Researcher: The target is an iron chaperone from Terrimonas ferruginea: MAFTSIDAYIASCAAEHKEGLEQMRQIIRKAAPGAEEVISYAMPTFRLNDRNLIHFAANKNHIGLYPGPGVIEEFAAETTAYNGSKGSIHFPYDKALPKTLITRMVKAGIRRNEERAAKRAKK

The starting nanobody, numbered sequentially: QVQLQESGGGLVQAGGSLRLSCAASGSGSDIMFVGWYRQAPGKQRELVAVIRDFITVYADSVKGRFTISRDNAKNTVYLQMDSLRPEDTAVYYCNALGYSDNWEPYWGQGTQVTVSS

Here is the predicted structure of the unmutated complex.
Amino acid sequence: MAFTSIDAYIASCAAEHKEGLEQMRQIIRKAAPGAEEVISYAMPTFRLNDRNLIHFAANKNHIGLYPGPGVIEEFAAETTAYNGSKGSIHFPYDKALPKTLITRMVKAGIRRNEERAAKRAKK
Amino acid sequence: QVQLQESGGGLVQAGGSLRLSCAASGSGSDIMFVGWYRQAPGKQRELVAVIRDFITVYADSVKGRFTISRDNAKNTVYLQMDSLRPEDTAVYYCNALGYSDNWEPYWGQGTQVTVSS
């Protein structure tokens, strides 16, 4: 569990899950080119403007994505096909990742992150 | 704003047990992720256990000895620590991330655990 990088995290995962996890990482990386990769709460995390932006994790039966509850709510109508919680969306390992949807969610997270950063600078 | 209060630390002999509590209160206190961290003198803070939804993750050094659990009715997370060893001596901090787009975690003040040989 003492992972220091997303590379190390994915390397520790079951072989059959590594491709999907790497695809998730690359979708987020491409959508958020300024974000820093870290490990937080024992899972892959992207940070932007000194704040966490989005997390993902290898769970038993799915890749969990944690884009923030505001993003989950914003995309509620478009994510009805997926299981999840107030703060999470679950992508089964046996289905292709919806690249365009995930990209749009990451960009919505960036917009919210940037708006909050602007408010902090004014205060 | 969420406030976290740790309790349950103390002095215990090796092989003993302690149960730490992290009670969350305040507006917006629905907790999404909770982690227990520890910091021994002269060492970096390290993750001990995490609970998110009903998924738990443990540091290798505590697997099989520590159990993290949550009581949503009391808005409290517990760390049951069994078979304690001197190397478990540290200040234990709970850290919680609530349902907020700000993604700022809340930290407790810490509770000391001392395991004597």
């Amino acid at each position: 569990m003492a992972f220091t990088s997303i590379d190390a995290y994915i390397a520790s995962c079951a072989a059959e899950h590594k491709e999907g996890l790497e695809q998730m990482r690359q979708i987020i990386r491409k959508a958020a080119p300024g974000a820093e990769e870290v490990i937080s709460y024992a899972m892959p995390t992207f940070r932007l403007n000194d704040r966490n932006l989005i997390h993902f994790a290898a769970n038993k039966n799915h890749i969990g994505l944690y884009p923030g509850p505001g993003v989950i709510e914003e995309f509620a109508a478009e994510t009805t096909a997926y299981n999840g919680s107030k703060g999470s969306i679950h992508f089964p390992y046996d289905k292709a990742l919806p690249k365009t949807l995930i990209t749009r969610m990451v960009k919505a997270g960036i917009r919210r992150n940037e708006e909050r950063a602007a408010k902090r600078a004014k205060k | 704003q969420v406030q976290l209060q740790e309790s349950g630390g103390g002095l215990v002999q090796a092989g003993g047990s302690l149960r730490l509590s992290c009670a969350a209160s305040g507006s917006g206190s629905d907790i999404m992720f909770v982690g227990w961290y520890r910091q021994a003198p002269g060492k970096q803070r390290e993750l001990v256990a995490v609970i998110r939804d009903f998924i738990t993750v443990y540091a290798d050094s505590v697997k099989g000895r520590f159990t993290i659990s949550r009581d949503n009715a009391k808005n409290t997370v517990y760390l049951q620590m069994d078979s304690l060893r001197p190397e478990d001596t540290a200040v234990y901090y709970c850290n919680a991330l609530g349902y907020s787009d700000n993604w700022e975690p809340y930290w407790g003040q810490g509770t000391q655990v001392t395991v004597s040989s």

Modeller: All structures and binding outcomes here are computed, not measured.

Researcher: What does p.Phe33Ser do in the binder's CDR1?

Modeller: That candidate is far inferior by the score. Phe33 rests against the target's Tyr41, Met43, His55 and Tyr66, whereas serine yields no reliable model of the complex. A small polar side chain probably leaves this largely hydrophobic patch unfilled.

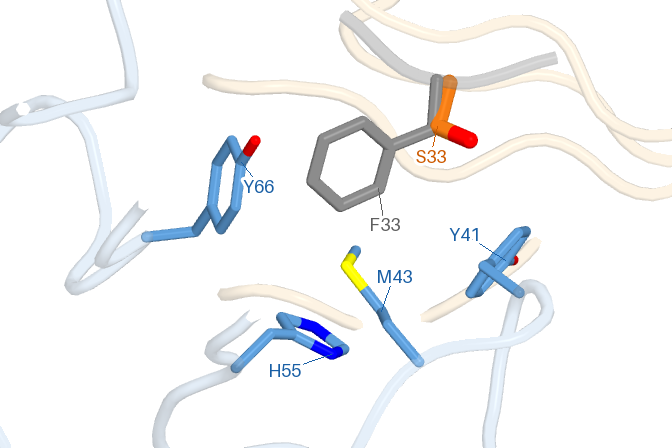
Position 33 with p.Phe33Ser beside target Tyr41, Met43, His55 and Tyr66 (old side chain gray, new orange, target blue). These views use one predicted model apiece and draw its polar contacts as dashes; the text follows the consensus of the predictions, so the two can differ.

Researcher: And p.Phe33Tyr/p.Tyr99Ala/p.Asp101Arg?

Modeller: Again far inferior by the score, with no trustworthy placement. Originally, binder Tyr99 lies against target Pro69, Lys86 and Gly87, and Asp101's backbone hydrogen-bonds to target Arg116. Adding a hydroxyl at 33, removing a ring and putting positive charge near an arginine could each hurt.

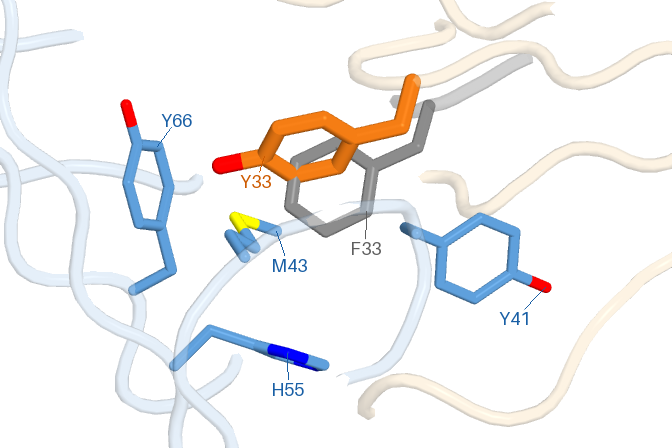
The p.Phe33Tyr mutation with target Tyr41, Met43, His55 and Tyr66.

Researcher: What about p.Tyr99Phe alone, in CDR3?

Modeller: The score is essentially unchanged. Phenylalanine covers the same target residues, Pro69, Lys86 and Gly87, so the hydroxyl seems dispensable.

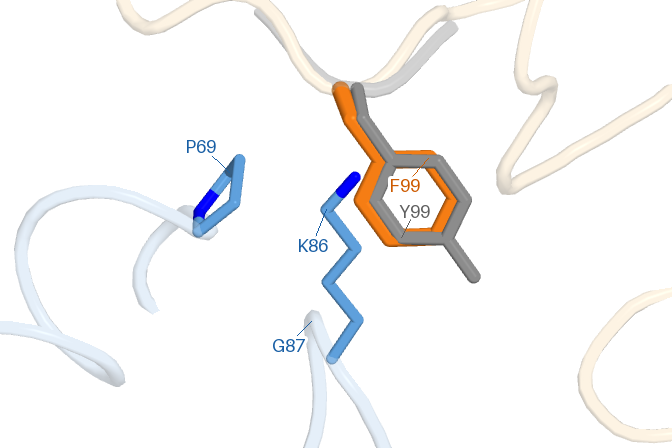
The p.Tyr99Phe mutation near target Pro69, Lys86 and Gly87.

Researcher: How does p.Val50Phe/p.Val57Leu/p.Tyr99Pro fare?

Modeller: By the score, it is far inferior. Binder Pro99 keeps only target Pro69. In CDR2, Phe50 still meets target Tyr41 and Leu57 remains peripheral. Tyr41 gains contact with binder Pro105 but loses Phe33's packing and Asn95's hydrogen bond. Crowding at 50 or a stiffened CDR3 might be responsible.

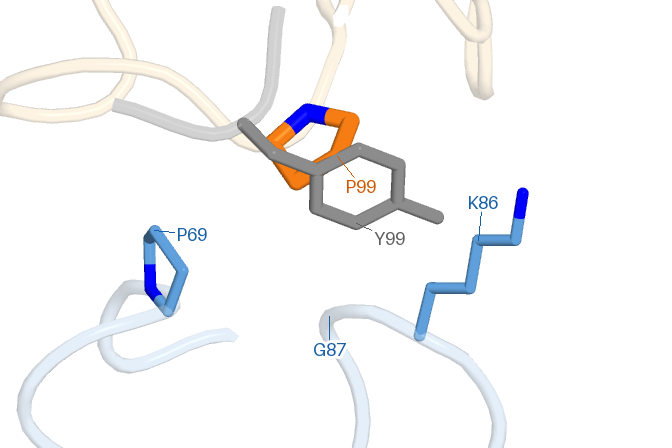
The p.Tyr99Pro mutation beside target Pro69, Lys86 and Gly87.

Researcher: Does p.Ala96Leu in CDR3 change anything?

Modeller: It ties by the score. Both side chains merely graze target Tyr41, so the bulk adds little. Elsewhere, binder Asp53 replaces Arg52 in hydrogen-bonding to target Tyr66 and also bonds to target His90, without net benefit.

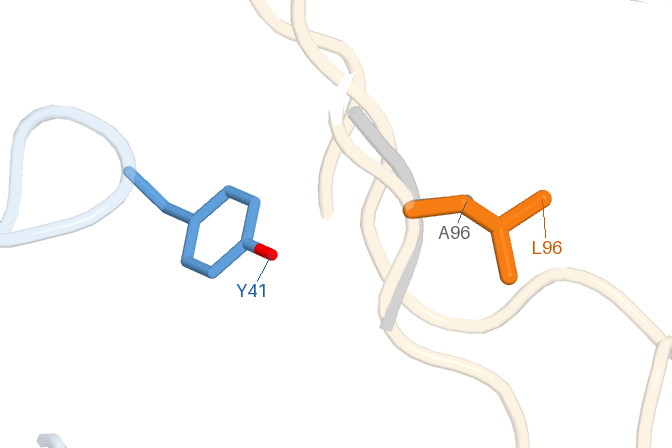
The p.Ala96Leu mutation next to target Tyr41.

Researcher: What happens with p.Trp103Tyr, also in CDR3?

Modeller: Another draw by the score. Tryptophan lies against target Asn52, His55, Pro67 and Gly68. Tyrosine exchanges Pro67 for Leu53 and hydrogen-bonds to the backbone of Tyr66 and Gly68, perhaps compensating for its smaller ring.

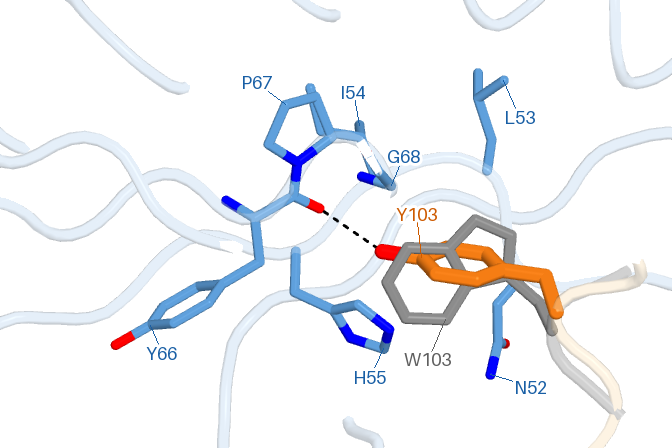
The p.Trp103Tyr mutation among target Asn52, His55, Tyr66, Gly68 and neighbours.

Researcher: And p.Pro105Asp, further along that loop?

Modeller: This candidate is superior by the score and becomes the best design so far. Proline only brushed target Tyr41. Aspartate sits against it, hydrogen-bonds to Tyr41 and Asn52, and forms a salt bridge with target Arg47. Binder Ala96 adds a backbone hydrogen bond to Tyr41, though framework Leu47 leaves target Ala42. The carboxylate seems to suit these donors and the positive charge, which proline could not engage.

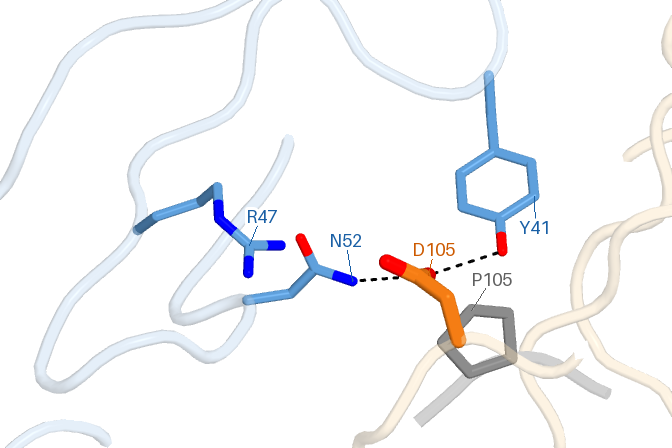
The p.Pro105Asp mutation with target Tyr41, Arg47 and Asn52.

Researcher: With Asp105 carried forward, what of p.Asp30Gln/p.Phe33Met/p.Trp103Asn?

Modeller: It comes out level by the score. Binder position 30 loses its salt bridge to target Lys86, Met33 keeps the hydrophobic patch except His55, and Asn103 trades broad packing for a hydrogen bond to target Leu53's backbone. Binder Asp101 gains a salt bridge to target Arg112 while Asp105 loses its own. Gains and losses may cancel.

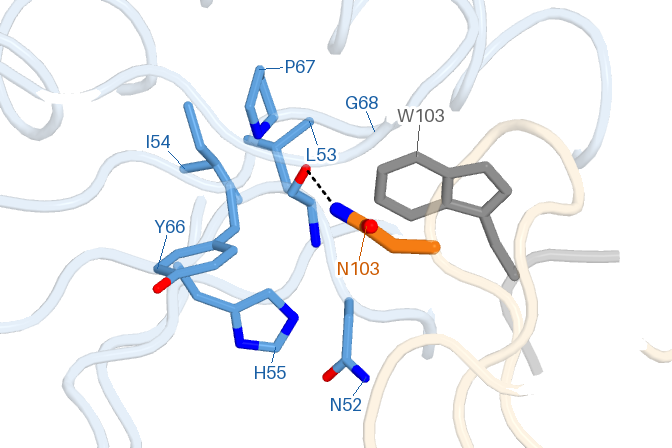
The p.Trp103Asn mutation near target Asn52, Leu53, Pro67, Gly68 and neighbours.

Researcher: How does p.Arg52Asn in CDR2 do?

Modeller: It is inferior by the score. Binder Arg52 lies along target Met43 and hydrogen-bonds to Asn59 and Tyr66. Asparagine, probably too short, only skims Tyr66. Neighbouring binder residues gain some contacts and lose others.

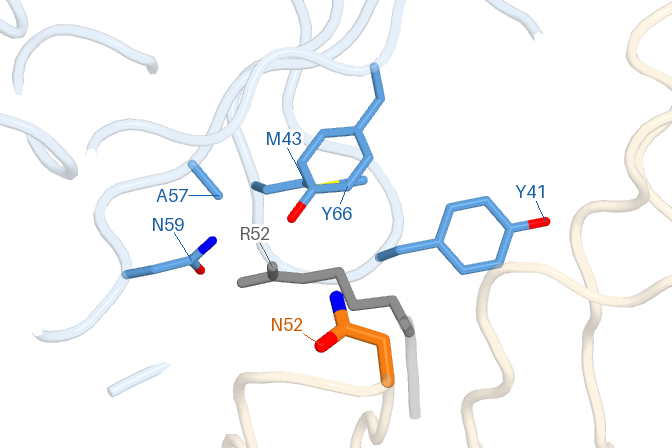
The p.Arg52Asn mutation with target Met43, Asn59, Tyr66 and neighbours.

Researcher: And p.Arg52Lys?

Modeller: Also inferior by the score. Lysine keeps the positive charge and the contact with target Met43, but neither hydrogen bond. Together, these candidates suggest the site needs arginine's reach and multiple donors, beyond charge alone.

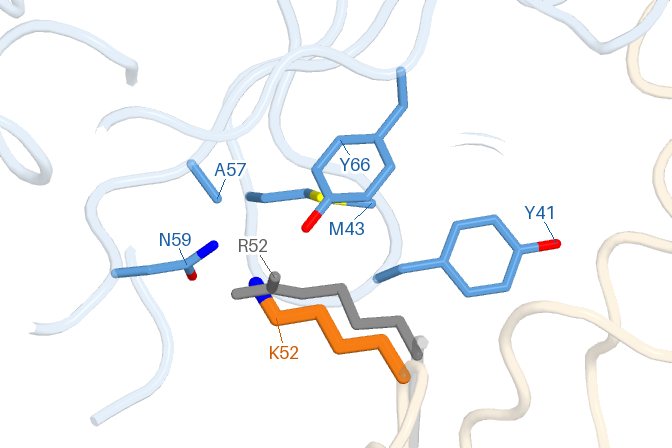
The p.Arg52Lys mutation with target Met43, Asn59, Tyr66 and neighbours.

Researcher: What does p.Leu97Glu bring to CDR3?

Modeller: No real change by the score. Glutamate retains leucine's packing and backbone hydrogen bond with target Tyr41, and adds hydrogen bonds to target Asn52 and His55. However, binder Asp30 and Asp53 lose their links to target Lys86 and Ser85. The cost of shedding water from a carboxylate may also offset the new bonds.

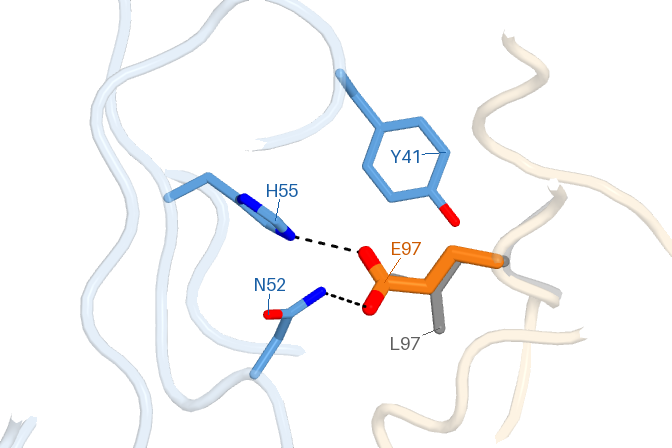
The p.Leu97Glu mutation beside target Tyr41, Asn52 and His55.

Researcher: Where does p.Phe33Tyr/p.Tyr58Met/p.Trp103Ile land?

Modeller: It is far inferior by the score. Binder Tyr33 misses target His55, position 58 loses its backbone hydrogen bond with target Met1, and Ile103 makes only glancing contacts where tryptophan packed broadly. Binder Asp105 also loses both hydrogen bonds and its salt bridge. Both candidates containing Tyr33 fare badly, but neither isolates it.

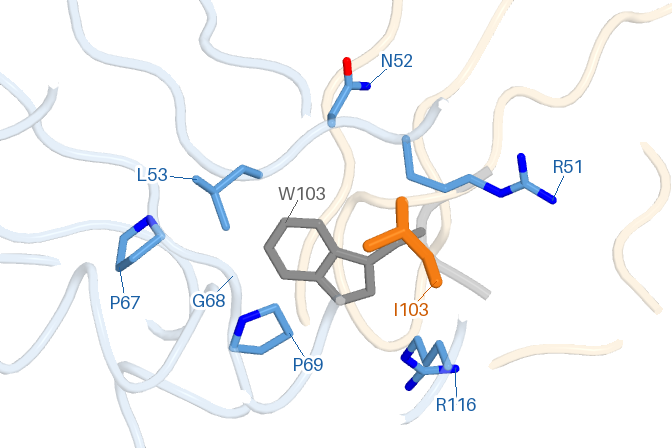
The p.Trp103Ile mutation near target Arg51, Asn52, Gly68, Arg116 and neighbours.

Researcher: What about p.Gly35Ala in CDR1?

Modeller: The score rates it about equal. The added methyl turns a faint touch with target Tyr41 into proper packing, apparently too small a gain to matter.

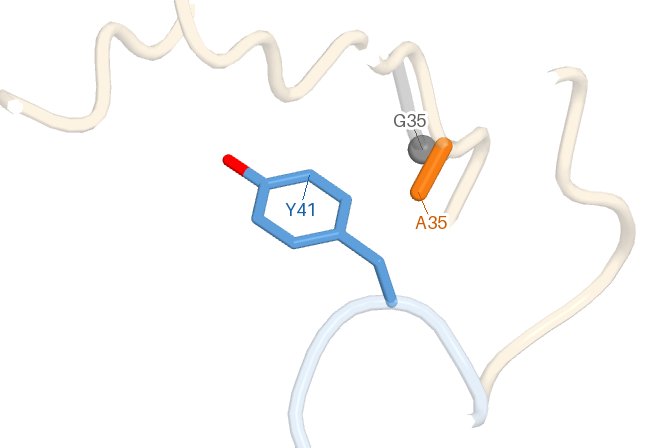
The p.Gly35Ala mutation next to target Tyr41.

Researcher: And p.Trp103Met?

Modeller: That is superior by the score, and is now the best design so far. Tryptophan touched target Asn52, Leu53 and Pro67 through Pro69. Methionine keeps just Asn52 and Gly68, but its backbone now hydrogen-bonds with Asn52, including backbone to backbone. Binder Leu97 reaches target His55, and Asp101 engages target Gly70's backbone and Arg112, although Tyr99 leaves target Pro69. A slim, flexible side chain may let CDR3 settle more favorably.

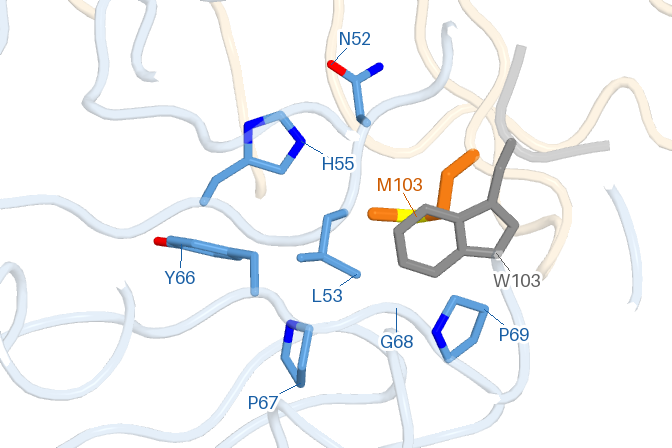
The p.Trp103Met mutation among target Asn52, Leu53, Pro67, Gly68, Pro69 and neighbours.

Researcher: Keeping Met103, how does p.Phe54Gly/p.Ile55Val/p.Asn102Asp compare?

Modeller: By the score it is superior, so all three mutations enter the best design so far. Binder Asn102 simply rested against target Arg116; aspartate also lies against Arg51 and forms salt bridges with Arg51 and Arg120. In CDR2, position 54 has no lasting contact either way, and Val55 loosens from target Asn59. Binder Arg52 gains a hydrogen bond to target Tyr41's backbone and Asp53 engages target Tyr66, while Asp101 loses its backbone bond to Arg116. Charge pairing is a plausible cause, but the CDR2 mutations may contribute.

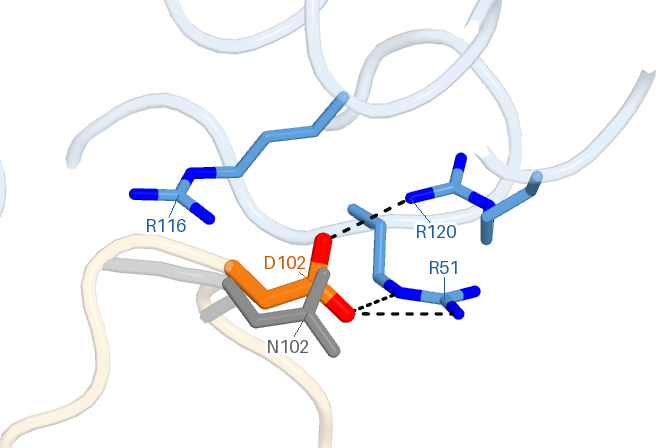
The p.Asn102Asp mutation with target Arg51, Arg116 and Arg120.

Researcher: From there, what does p.Val50Thr/p.Val57Thr/p.Asp102Gly do?

Modeller: The candidate is inferior by the score. Glycine loses both salt bridges at binder position 102, and the more polar threonines lose or weaken the valines' contact with target Ala42. Binder Asp53 also releases target Tyr66, which Arg52 takes over. This fits a role for Asp102 without isolating it.

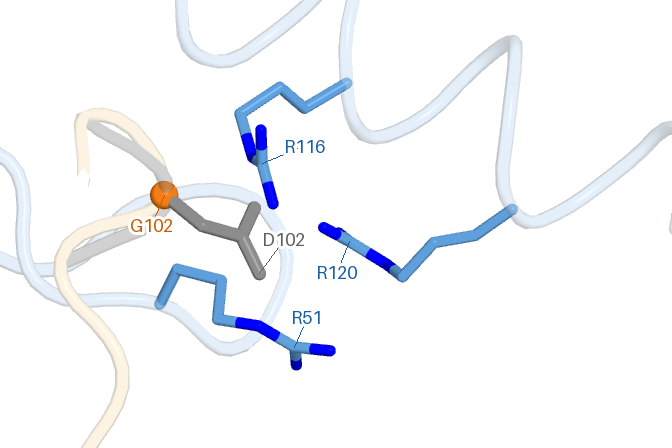
The p.Asp102Gly mutation near target Arg51, Arg116 and Arg120.

Researcher: And p.Phe33Leu/p.Met103Arg/p.Glu104Phe?

Modeller: Inferior by the score. Binder Leu33 keeps phenylalanine's partners, and Arg103 keeps methionine's contacts while adding hydrogen bonds to the backbone of target Asn52 and Tyr66. Phe104 still touches target Arg51 but cannot form glutamate's salt bridge, and binder Arg52 loses its bond to target Tyr41. Removing an acid and adding a base probably suits this arginine-rich surface poorly, though no single mutation can be blamed.

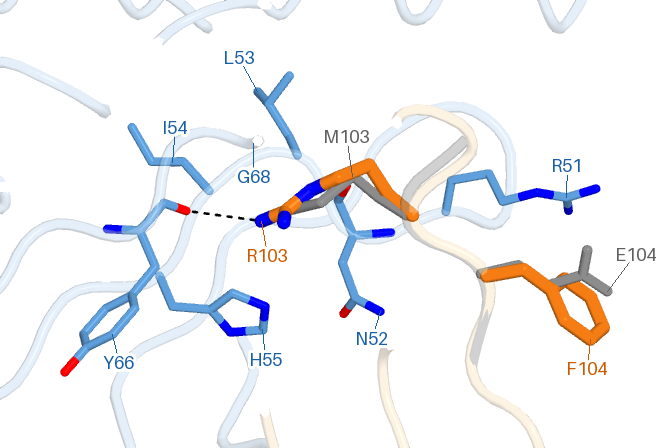
The p.Met103Arg/p.Glu104Phe mutations beside target Arg51, Asn52, Tyr66, Gly68 and neighbours.

Researcher: Which design is best overall?

Modeller: The one carrying p.Phe54Gly/p.Ile55Val/p.Asn102Asp/p.Trp103Met/p.Pro105Asp, which is far superior to the start by the score and has a confidently predicted interface: QVQLQESGGGLVQAGGSLRLSCAASGSGSDIMFVGWYRQAPGKQRELVAVIRDGVTVYADSVKGRFTISRDNAKNTVYLQMDSLRPEDTAVYYCNALGYSDDMEDYWGQGTQVTVSS

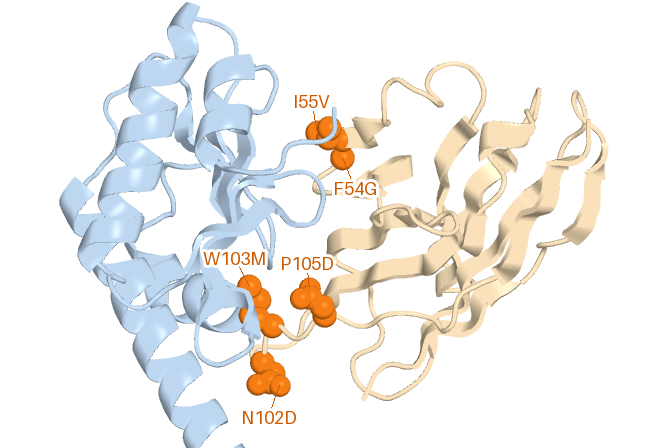
The final complex, target pale blue and binder pale orange, with side chains that differ from the start as orange spheres.

Researcher: So what does this target want from a binder?

Modeller: The predictions favor surrounding target Tyr41 with hydrophobic contacts from binder Phe33, Val50 and Leu97, and hydrogen bonds from Tyr37, Asn95, Asp105 and nearby backbone. Position 33 appears to need a sizeable hydrophobic side chain, which also covers target Met43 and Tyr66. Arginine is preferred at binder 52, methionine at 103, and either aromatic ring tried serves at 99.

They also favor an acidic CDR3: Asp101 facing target Arg112 and Arg116, Asp102 facing Arg51 and Arg120, Glu104 facing Arg51, and Asp105 facing Arg47. Of these, only Asp105 shows its benefit in a single mutation.

The predictions argue against serine at binder 33 and asparagine or lysine at 52. Less certainly, since these came in combinations, they discourage tyrosine at 33, removing the ring at 99, isoleucine at 103 and replacing CDR3's acids. Extra bulk at 35 or 96 brings no predicted gain.